Designing a minibinder against an HTH arsR-type domain-containing protein

The target is an HTH arsR-type domain-containing protein from Bacteroidota.

Target sequence: MRKTKVTFDNEKLHVSCELMRALAHPLRLKILEFIDMNDCIHVNKIYNTLNLEQSITSQHLRILRLAGVVEANRDGKYIHYTINYDIVEKAKRAVNRFLGK

Starting binder: SRREEIRRLRRRMRRFLRRYFPDDERARRLIEEVPDERFLDAAGEALEYLVRKYGFFGASREAYREFSDLYDERVEVKLANLSPEELRRLFQ

Predicted starting complex, target first:
Amino acid sequence: MRKTKVTFDNEKLHVSCELMRALAHPLRLKILEFIDMNDCIHVNKIYNTLNLEQSITSQHLRILRLAGVVEANRDGKYIHYTINYDIVEKAKRAVNRFLGK
Amino acid sequence: SRREEIRRLRRRMRRFLRRYFPDDERARRLIEEVPDERFLDAAGEALEYLVRKYGFFGASREAYREFSDLYDERVEVKLANLSPEELRRLFQ
Repeated sequence: MRKTKVTFDNEKLHVSCELMRALAHPLRLKILEFIDMNDCIHVNKIYNTLNLEQSITSQHLRILRLAGVVEANRDGKYIHYTINYDIVEKAKRAVNRFLGK
Repeated sequence: SRREEIRRLRRRMRRFLRRYFPDDERARRLIEEVPDERFLDAAGEALEYLVRKYGFFGASREAYREFSDLYDERVEVKLANLSPEELRRLFQ
């Protein structure tokens, strides 16, 4: 039987790396800032307001979603995004320290 | 190896600058004039400088996508150089 402490430590380290990969990017941080200011937003408003291509915006949102930073919900023919604030609050300081801020 | 990853990133950034920002001497010097052990910091400075000066959309769609990929590659190389203890300390 594997030791529980080793398994637990590896899982936390993996989650930390995935969060860093998702959040340590200037465009992804800009997208998150925009979603935060608007509470809950459709993807078309994100790329139209930020003047981004739809495909680029969707790619970055997918990265954020797979890391658990945002959730995607279908709203008719559009997808809208909300932030998982528990996850962002845990990672915010670490990302800034990683980036040298 | 770590040294191989850094040298590959330097080659990619050199090609990127030559192709999309050939007249920007500050970015070029940051990439060319620092040793490998300081390159990750210099690469970060160069990418942030380019965003400040030219914005996210100052070049073609291909340049914008390649900039994003270069930034992600730098993050991967930097993460690979953190010990588990260093990473944990960032989250404390």

However plausible they look, all structures and binding effects described here are computed, not measured.

1. Swapping Tyr71 to His and Phe91 to Ile in the binder is expected to lower affinity sharply. In the parent, the best design so far, Tyr71 lies against target Ala24, His25 and Pro26, and Phe91 against target Ser16, Met20, Ala91 and Ala94. The variant cannot be placed reliably on the target. Shrinking both side chains may cost too much packing, but their effects cannot be separated. The parent stays.

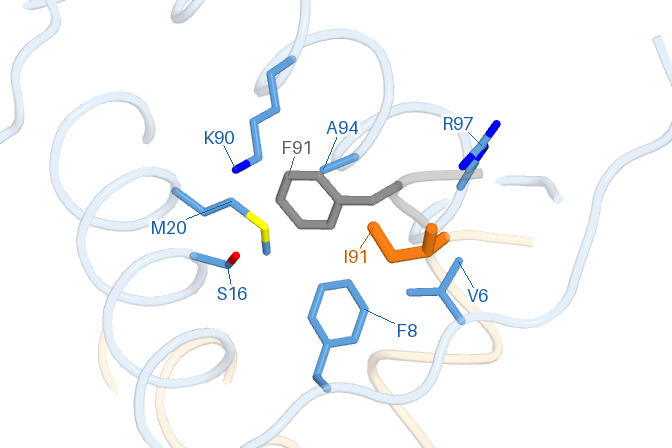
Phe91 to Ile, with the old side chain gray, the new one orange, and target residues including Ser16, Met20 and Ala94 blue. Throughout, dashed lines are the polar contacts of just the one model drawn; only those that persist from model to model count as bonds in the text.

2. Judged against the parent, Val75 to Thr confers improved predicted binding. Val75, in helix 4, touches target Ala24 and Phe98. Threonine keeps the Phe98 contact and hydrogen-bonds to the Ala24 backbone, while binder Ser68 gains hydrogen bonds to target His25 and His60. The site seems to suit a side chain with valine's shape and a hydroxyl to offer the target's backbone. This variant becomes the parent.

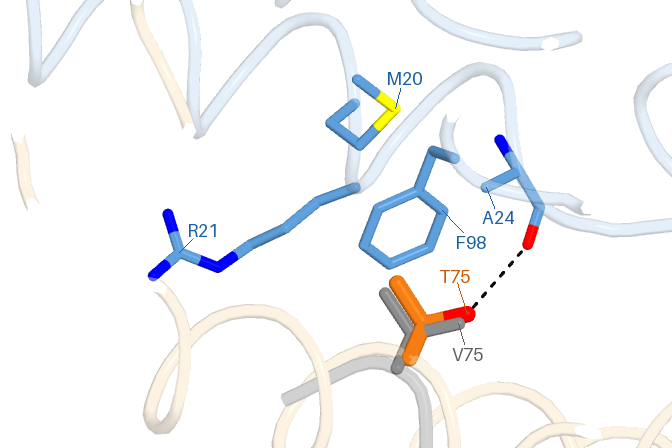
Val75 to Thr, with target Met20, Arg21, Ala24 and Phe98.

3. The Phe67 to Glu variant is predicted to engage the target far less strongly than the parent does. The ring of Phe67, in helix 4, rests on target Pro26; with glutamate, no dependable bound arrangement emerges. A charge is probably costly to bury against this nonpolar surface. Phe67 is kept.

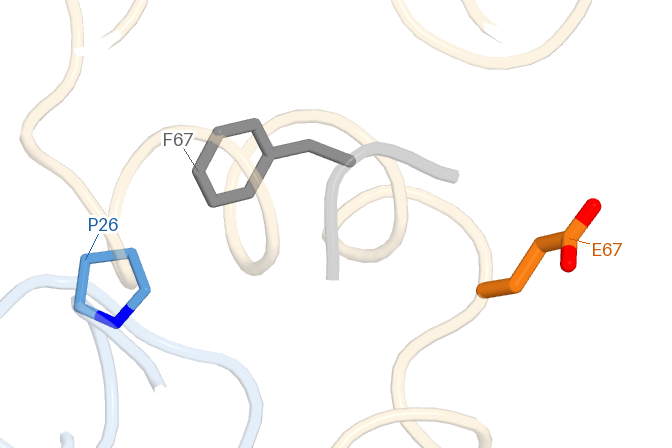
Phe67 to Glu, overlaid on the parent's pose beside target Pro26.

4. For the variant with Arg65 to Tyr and Leu79 to Val, computed binding is much weaker than the parent's. Arg65 normally leans on target Ile56, and Leu79 on target Met20 and Phe98. The new complex is too uncertain to read. Valine may be too short, or tyrosine may fit poorly, and neither swap is retained.

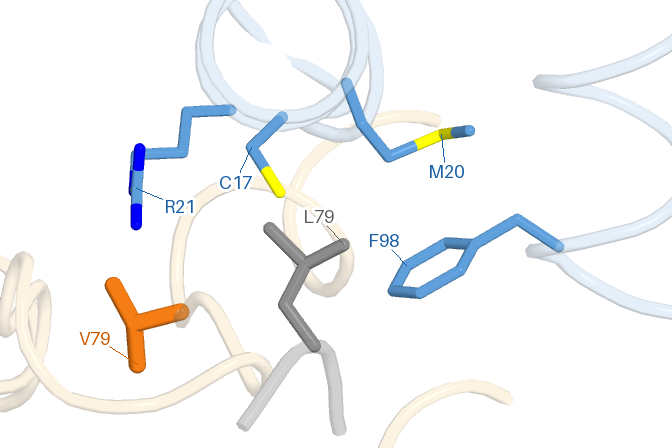
Leu79 to Val, overlaid on the parent's pose with target Cys17, Met20, Arg21 and Phe98.

5. All told, the Leu82 to Ile variant is predicted to bind about as well as the parent. Leu82, in the loop between helices 4 and 5, touches target Phe98, whereas isoleucine makes no lasting contact. That contact appears dispensable, perhaps because other binder residues also cover Phe98. The parent is unchanged.

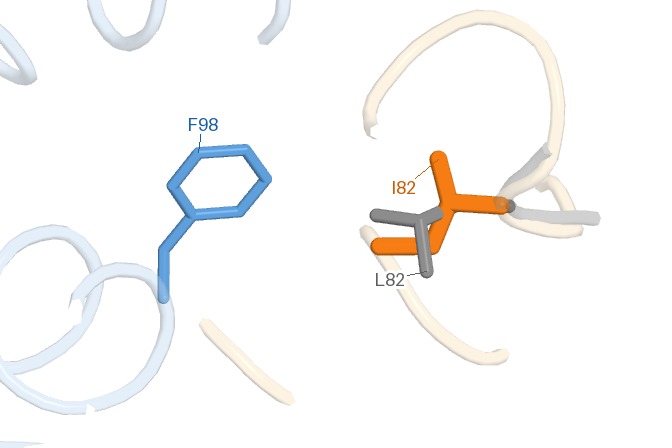
Leu82 to Ile, with target Phe98.

6. Swapping Gln92 to Asp is expected to leave affinity essentially intact. At the binder's C-terminus, glutamine only grazes target Arg93 and Arg97. Asp92 hydrogen-bonds to Arg97 through its own backbone, and binder Leu79 picks up target Arg21. A bond at a chain end, which is often mobile, may be worth little. The swap is not carried forward.

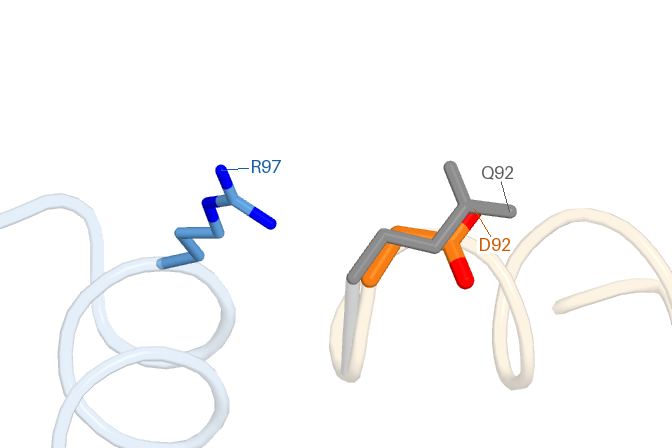
Gln92 to Asp, with target Arg97.

7. Judged against the parent, Leu79 to Ile with Arg89 to Asn confers greatly diminished predicted binding. In the parent, Leu79 meets target Met20 and Phe98, and the backbone of Arg89, in helix 5, hydrogen-bonds to target Arg97. The variant has no reliable placement. Like valine, isoleucine branches close to the backbone, which may not suit position 79, though neither is tested alone. Both swaps are dropped.

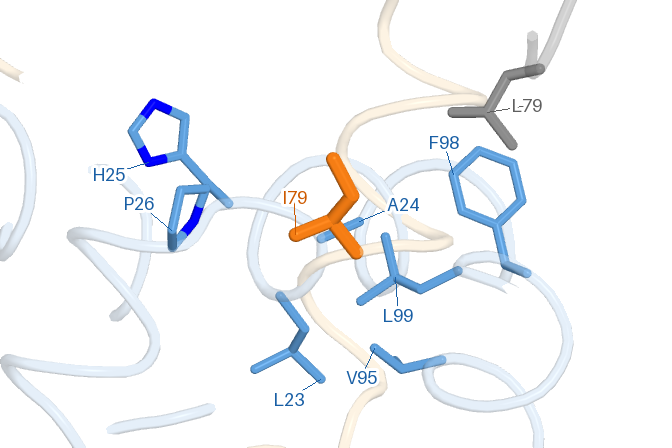
Leu79 to Ile, overlaid on the parent's pose with target residues including Ala24, Phe98 and Leu99.

8. The Tyr64 to Gln variant is predicted to engage the target more strongly than the parent does. Tyr64, in helix 4, lies against target Leu27, Leu52 and Ile56. Glutamine keeps Leu52 and Ile56 and adds hydrogen bonds to the backbone of target Asn51 and Glu53. Loops often leave backbone groups free, which probably favors an amide here. Elsewhere, binder Arg65 and Phe67 gain contacts, while Phe56 and Ser68 lose some. This variant becomes the parent.

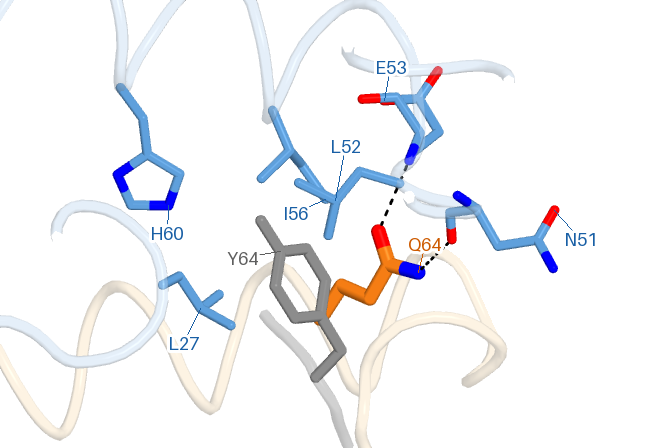
Tyr64 to Gln, with target residues including Asn51, Leu52, Glu53 and Ile56.

9. For the variant with Arg65 to Thr and Leu90 to Arg, modelled binding is far weaker than the parent's. Arg65 hydrogen-bonds to target Ser55 and Gln59 in the parent, while Leu90, in helix 5, nestles against target Ala94, Arg97 and Phe98. No trustworthy complex emerges for the variant. Threonine's shorter reach or arginine's charge in a largely hydrophobic site could be responsible. The parent stays.

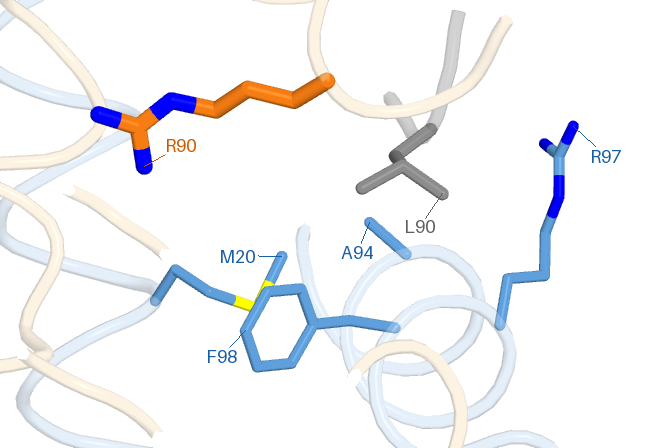
Leu90 to Arg, overlaid on the parent's pose with target Met20, Ala94, Arg97 and Phe98.

10. All told, the variant with Phe67 to Leu and Phe91 to Gln is predicted to bind more weakly. Leu67 loses the ring's contacts with target His25, Pro26 and Leu27. Gln91 leaves the patch around target Met20 and Ala94 for His14 and Val15, hydrogen-bonding to the Val15 backbone, and binder Pro84 and Leu87 lose target Leu13. The new bond apparently cannot repay the lost packing. Neither swap is kept.

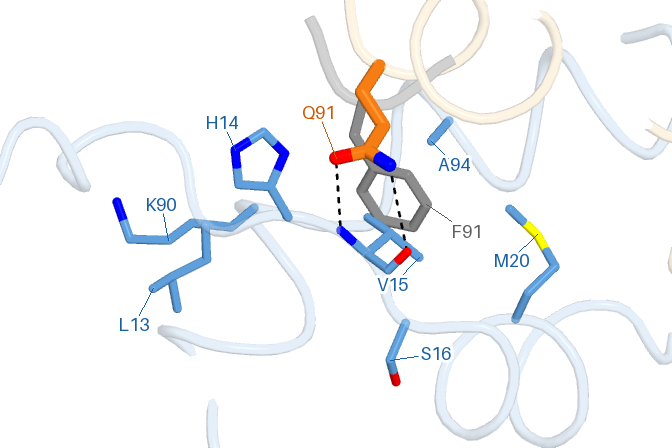
Phe91 to Gln, with target residues including His14, Val15, Met20 and Ala94.

11. Swapping Ser68 to Pro and Glu76 to Gln is expected to lower affinity severely. In the parent, Ser68 hydrogen-bonds to target His25 and His60, and Glu76 forms a salt bridge with target Arg21. How the variant would sit is unclear. Proline removes the hydroxyl and may kink helix 4, while glutamine removes the charge, so either could be to blame. Both are discarded.

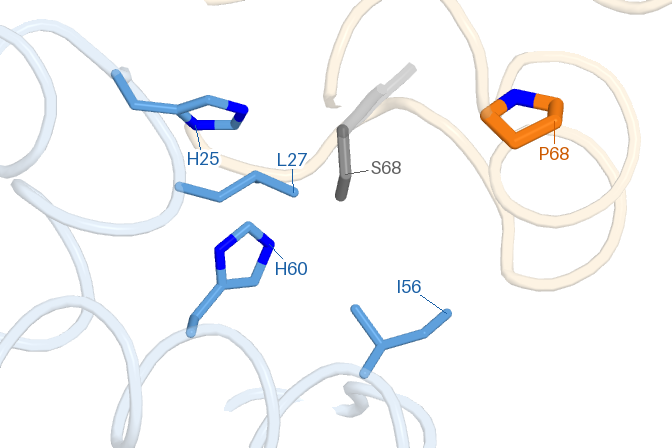
Ser68 to Pro, overlaid on the parent's pose with target His25, Leu27, Ile56 and His60.

12. Judged against the parent, Gly44 to Ile confers greatly diminished predicted binding. Gly44, in helix 3, has no stable target contact and the variant cannot be placed with confidence, so contacts do not explain the result. A bulky side chain might disturb how the binder's own helices fit together. Gly44 stays.

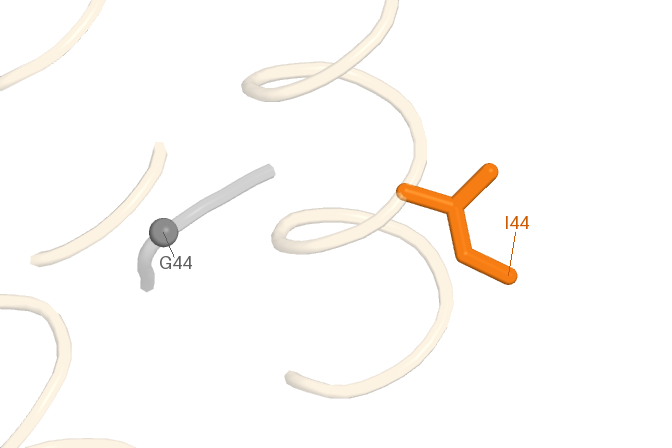
Gly44 to Ile, overlaid on the parent's pose, with no target residue near enough to draw.

13. The Tyr71 to Met variant is predicted to engage the target less strongly than the parent does. At this helix 4 position, methionine keeps target His25 and Pro26 but gives up Ala24 and Leu99. Binder Phe67 also loses target His25 and Leu27. A flexible chain probably covers this surface less well than a broad ring. Tyrosine is retained.

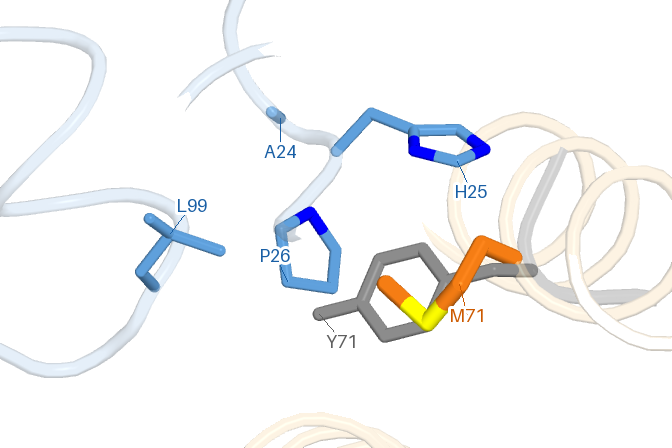
Tyr71 to Met, with target Ala24, His25, Pro26 and Leu99.

14. For the variant with Arg74 to Gln and Leu90 to Gln, computed binding is weaker than the parent's. Arg74 only brushes target Phe98 and Leu99, and Gln74 makes no persistent contact. Gln90 still touches target Arg97 and hydrogen-bonds to the Phe98 backbone, but lacks leucine's packing against Ala94 and Phe98. Together with variant 9, this suggests that position 90 prefers a nonpolar side chain, although neither variant isolates it. The parent stays.

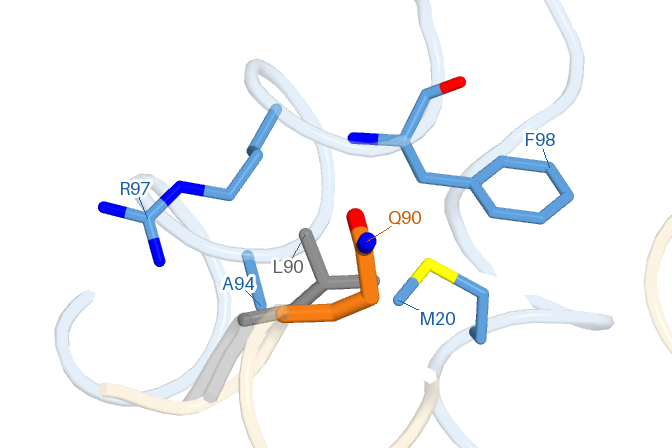
Leu90 to Gln, with target Met20, Ala94, Arg97 and Phe98.

15. All told, the variant with Phe39 to Leu and Ala59 to Gly is predicted to bind more strongly. Position 39, in helix 3, has no stable target contact before or after. Ala59, in the loop before helix 4, has none either, and glycine only skims target Asn51 and Glu53. The contacts explain little; the binder's core or loop may settle differently, and neither swap can be credited alone. Both pass into the new parent.

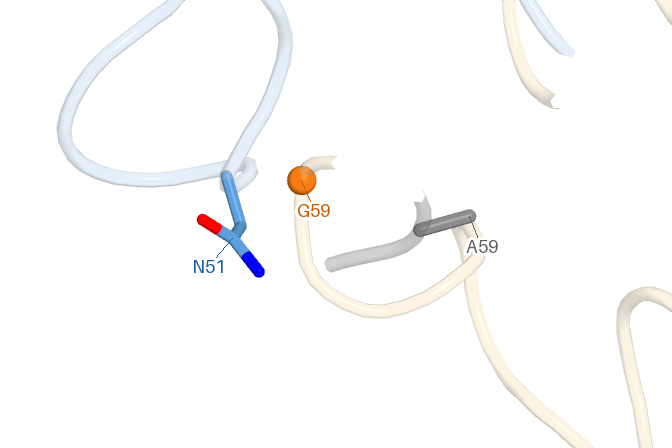
Ala59 to Gly, with target Asn51.

16. Swapping Arg61 to Pro is expected to leave affinity about the same. Both side chains rest against target Glu53, so the positive charge seems unnecessary in this parent. Proline is probably tolerated because it falls at the start of helix 4, where its missing backbone NH matters little. The parent keeps arginine.

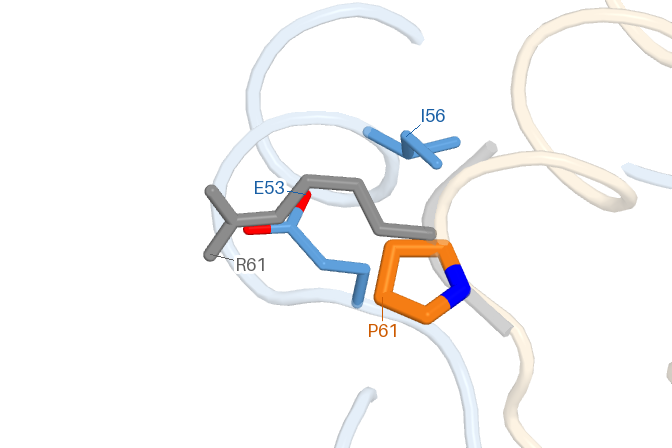
Arg61 to Pro, with target Glu53 and Ile56.

17. Judged against the parent, Tyr71 to Trp with Arg88 to Glu confers diminished predicted binding. Tryptophan keeps target His25, Pro26 and Leu99 and hydrogen-bonds to the Ala24 backbone. However, binder Thr75 loses its own bond to Ala24, and binder Ser68 its backbone bond to target His25. The larger ring may displace its neighbors. Position 88 has no lasting target contact either way, but its charge reversal could still contribute. Neither swap is kept.

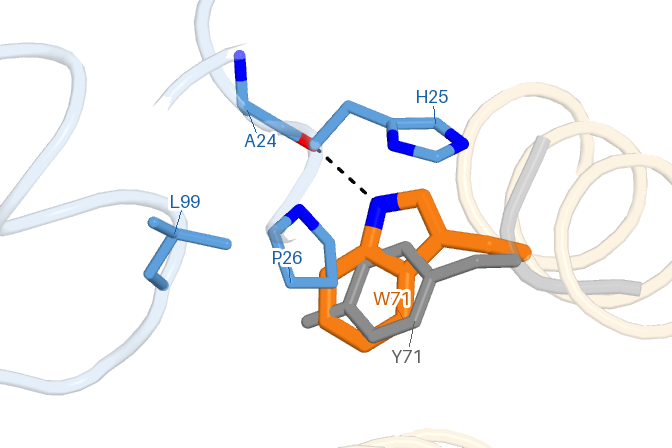
Tyr71 to Trp, with target Ala24, His25, Pro26 and Leu99.

18. The Tyr71 to Met variant, now made in the parent carrying Leu39 and Gly59, is predicted to engage the target far less strongly. Methionine again holds target His25 and Pro26 but not Leu99. The repeat supports a preference for tyrosine's ring, though the contacts do not explain why the penalty is larger. Tyr71 stays.

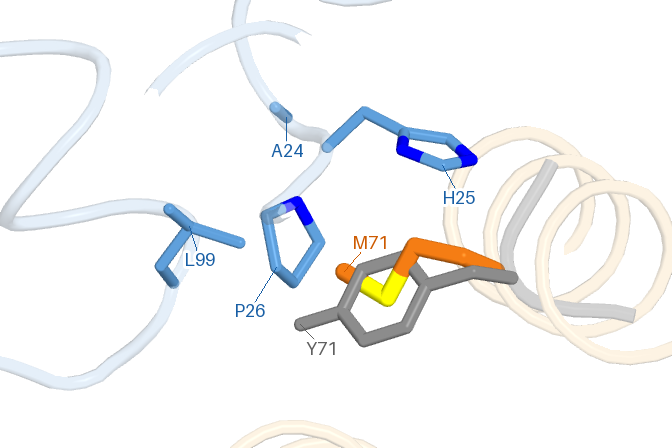
Tyr71 to Met, beside target Ala24, His25, Pro26 and Leu99.

19. For the variant with Gly44 to Ile and Thr75 to Val, modelled binding is much weaker than the parent's. Ile44 now reaches target Leu99 while binder Tyr71 loses it, which suggests crowding. Val75 touches target Ala24 and Phe98 but cannot make threonine's hydrogen bond. Variants 2 and 12 imply that both swaps contribute, and both are dropped.

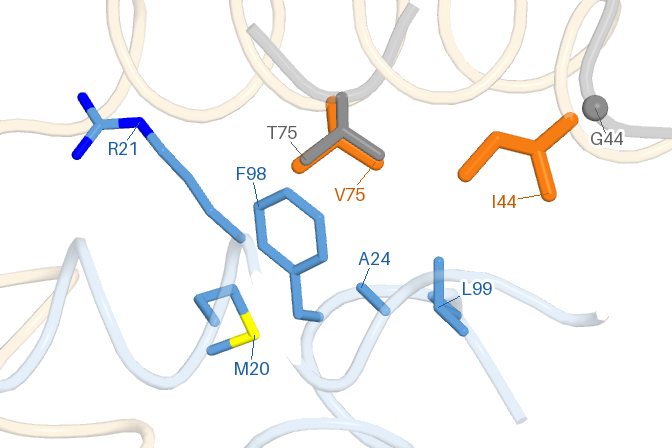
Thr75 to Val and Gly44 to Ile, with target Met20, Arg21, Ala24, Phe98 and Leu99.

The best design overall is variant 15, which carries Phe39 to Leu, Ala59 to Gly, Tyr64 to Gln and Val75 to Thr. It is predicted to bind far better than the starting binder, and its interface is modelled with confidence.

Final binder: SRREEIRRLRRRMRRFLRRYFPDDERARRLIEEVPDERLLDAAGEALEYLVRKYGFFGGSREAQREFSDLYDERTEVKLANLSPEELRRLFQ

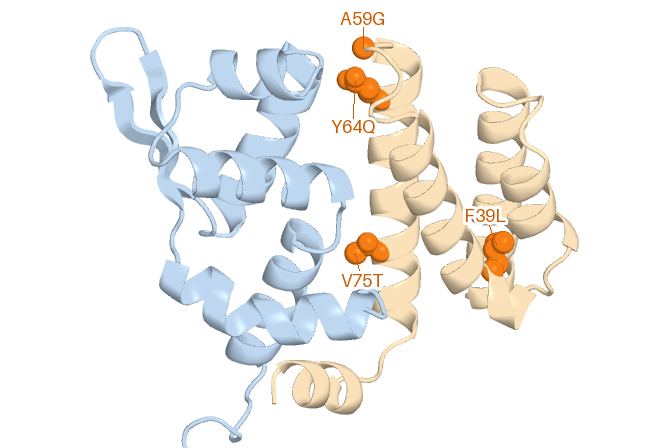
The final complex, with the target pale blue, the binder pale orange, and side chains that differ from the start as orange spheres.

The predictions favor an interface carried by binder helices 4 and 5, with aromatic and aliphatic side chains doing much of the packing. Phe67 and Tyr71 cover the region around target Pro26, Leu79 meets target Met20 and Phe98, and Leu90 and Phe91 gather around target Ala94. Single swaps support the choices at 67 and 71; the case for 79, 90 and 91 rests on paired swaps.

Polar side chains are favored where they reach the target's backbone while preserving most of the packing, as Gln64 does at target Asn51 and Glu53, and Thr75 at target Ala24. The final model also pairs binder Ser68 with target His25 and His60, and the acidic Glu48, Asp72 and Glu76 with target Lys101, Arg28 and Arg21, respectively, though none is tested alone. Binder Leu39 and Gly59 help as a pair, while positions 61, 82 and 92 tolerate the swaps tried.

The predictions disfavor bulk at binder position 44, a negative charge at 67 and methionine at 71. Less certainly, they argue against histidine or tryptophan at 71, proline in the middle of helix 4, valine or isoleucine at 79, and polar side chains at 90 and 91.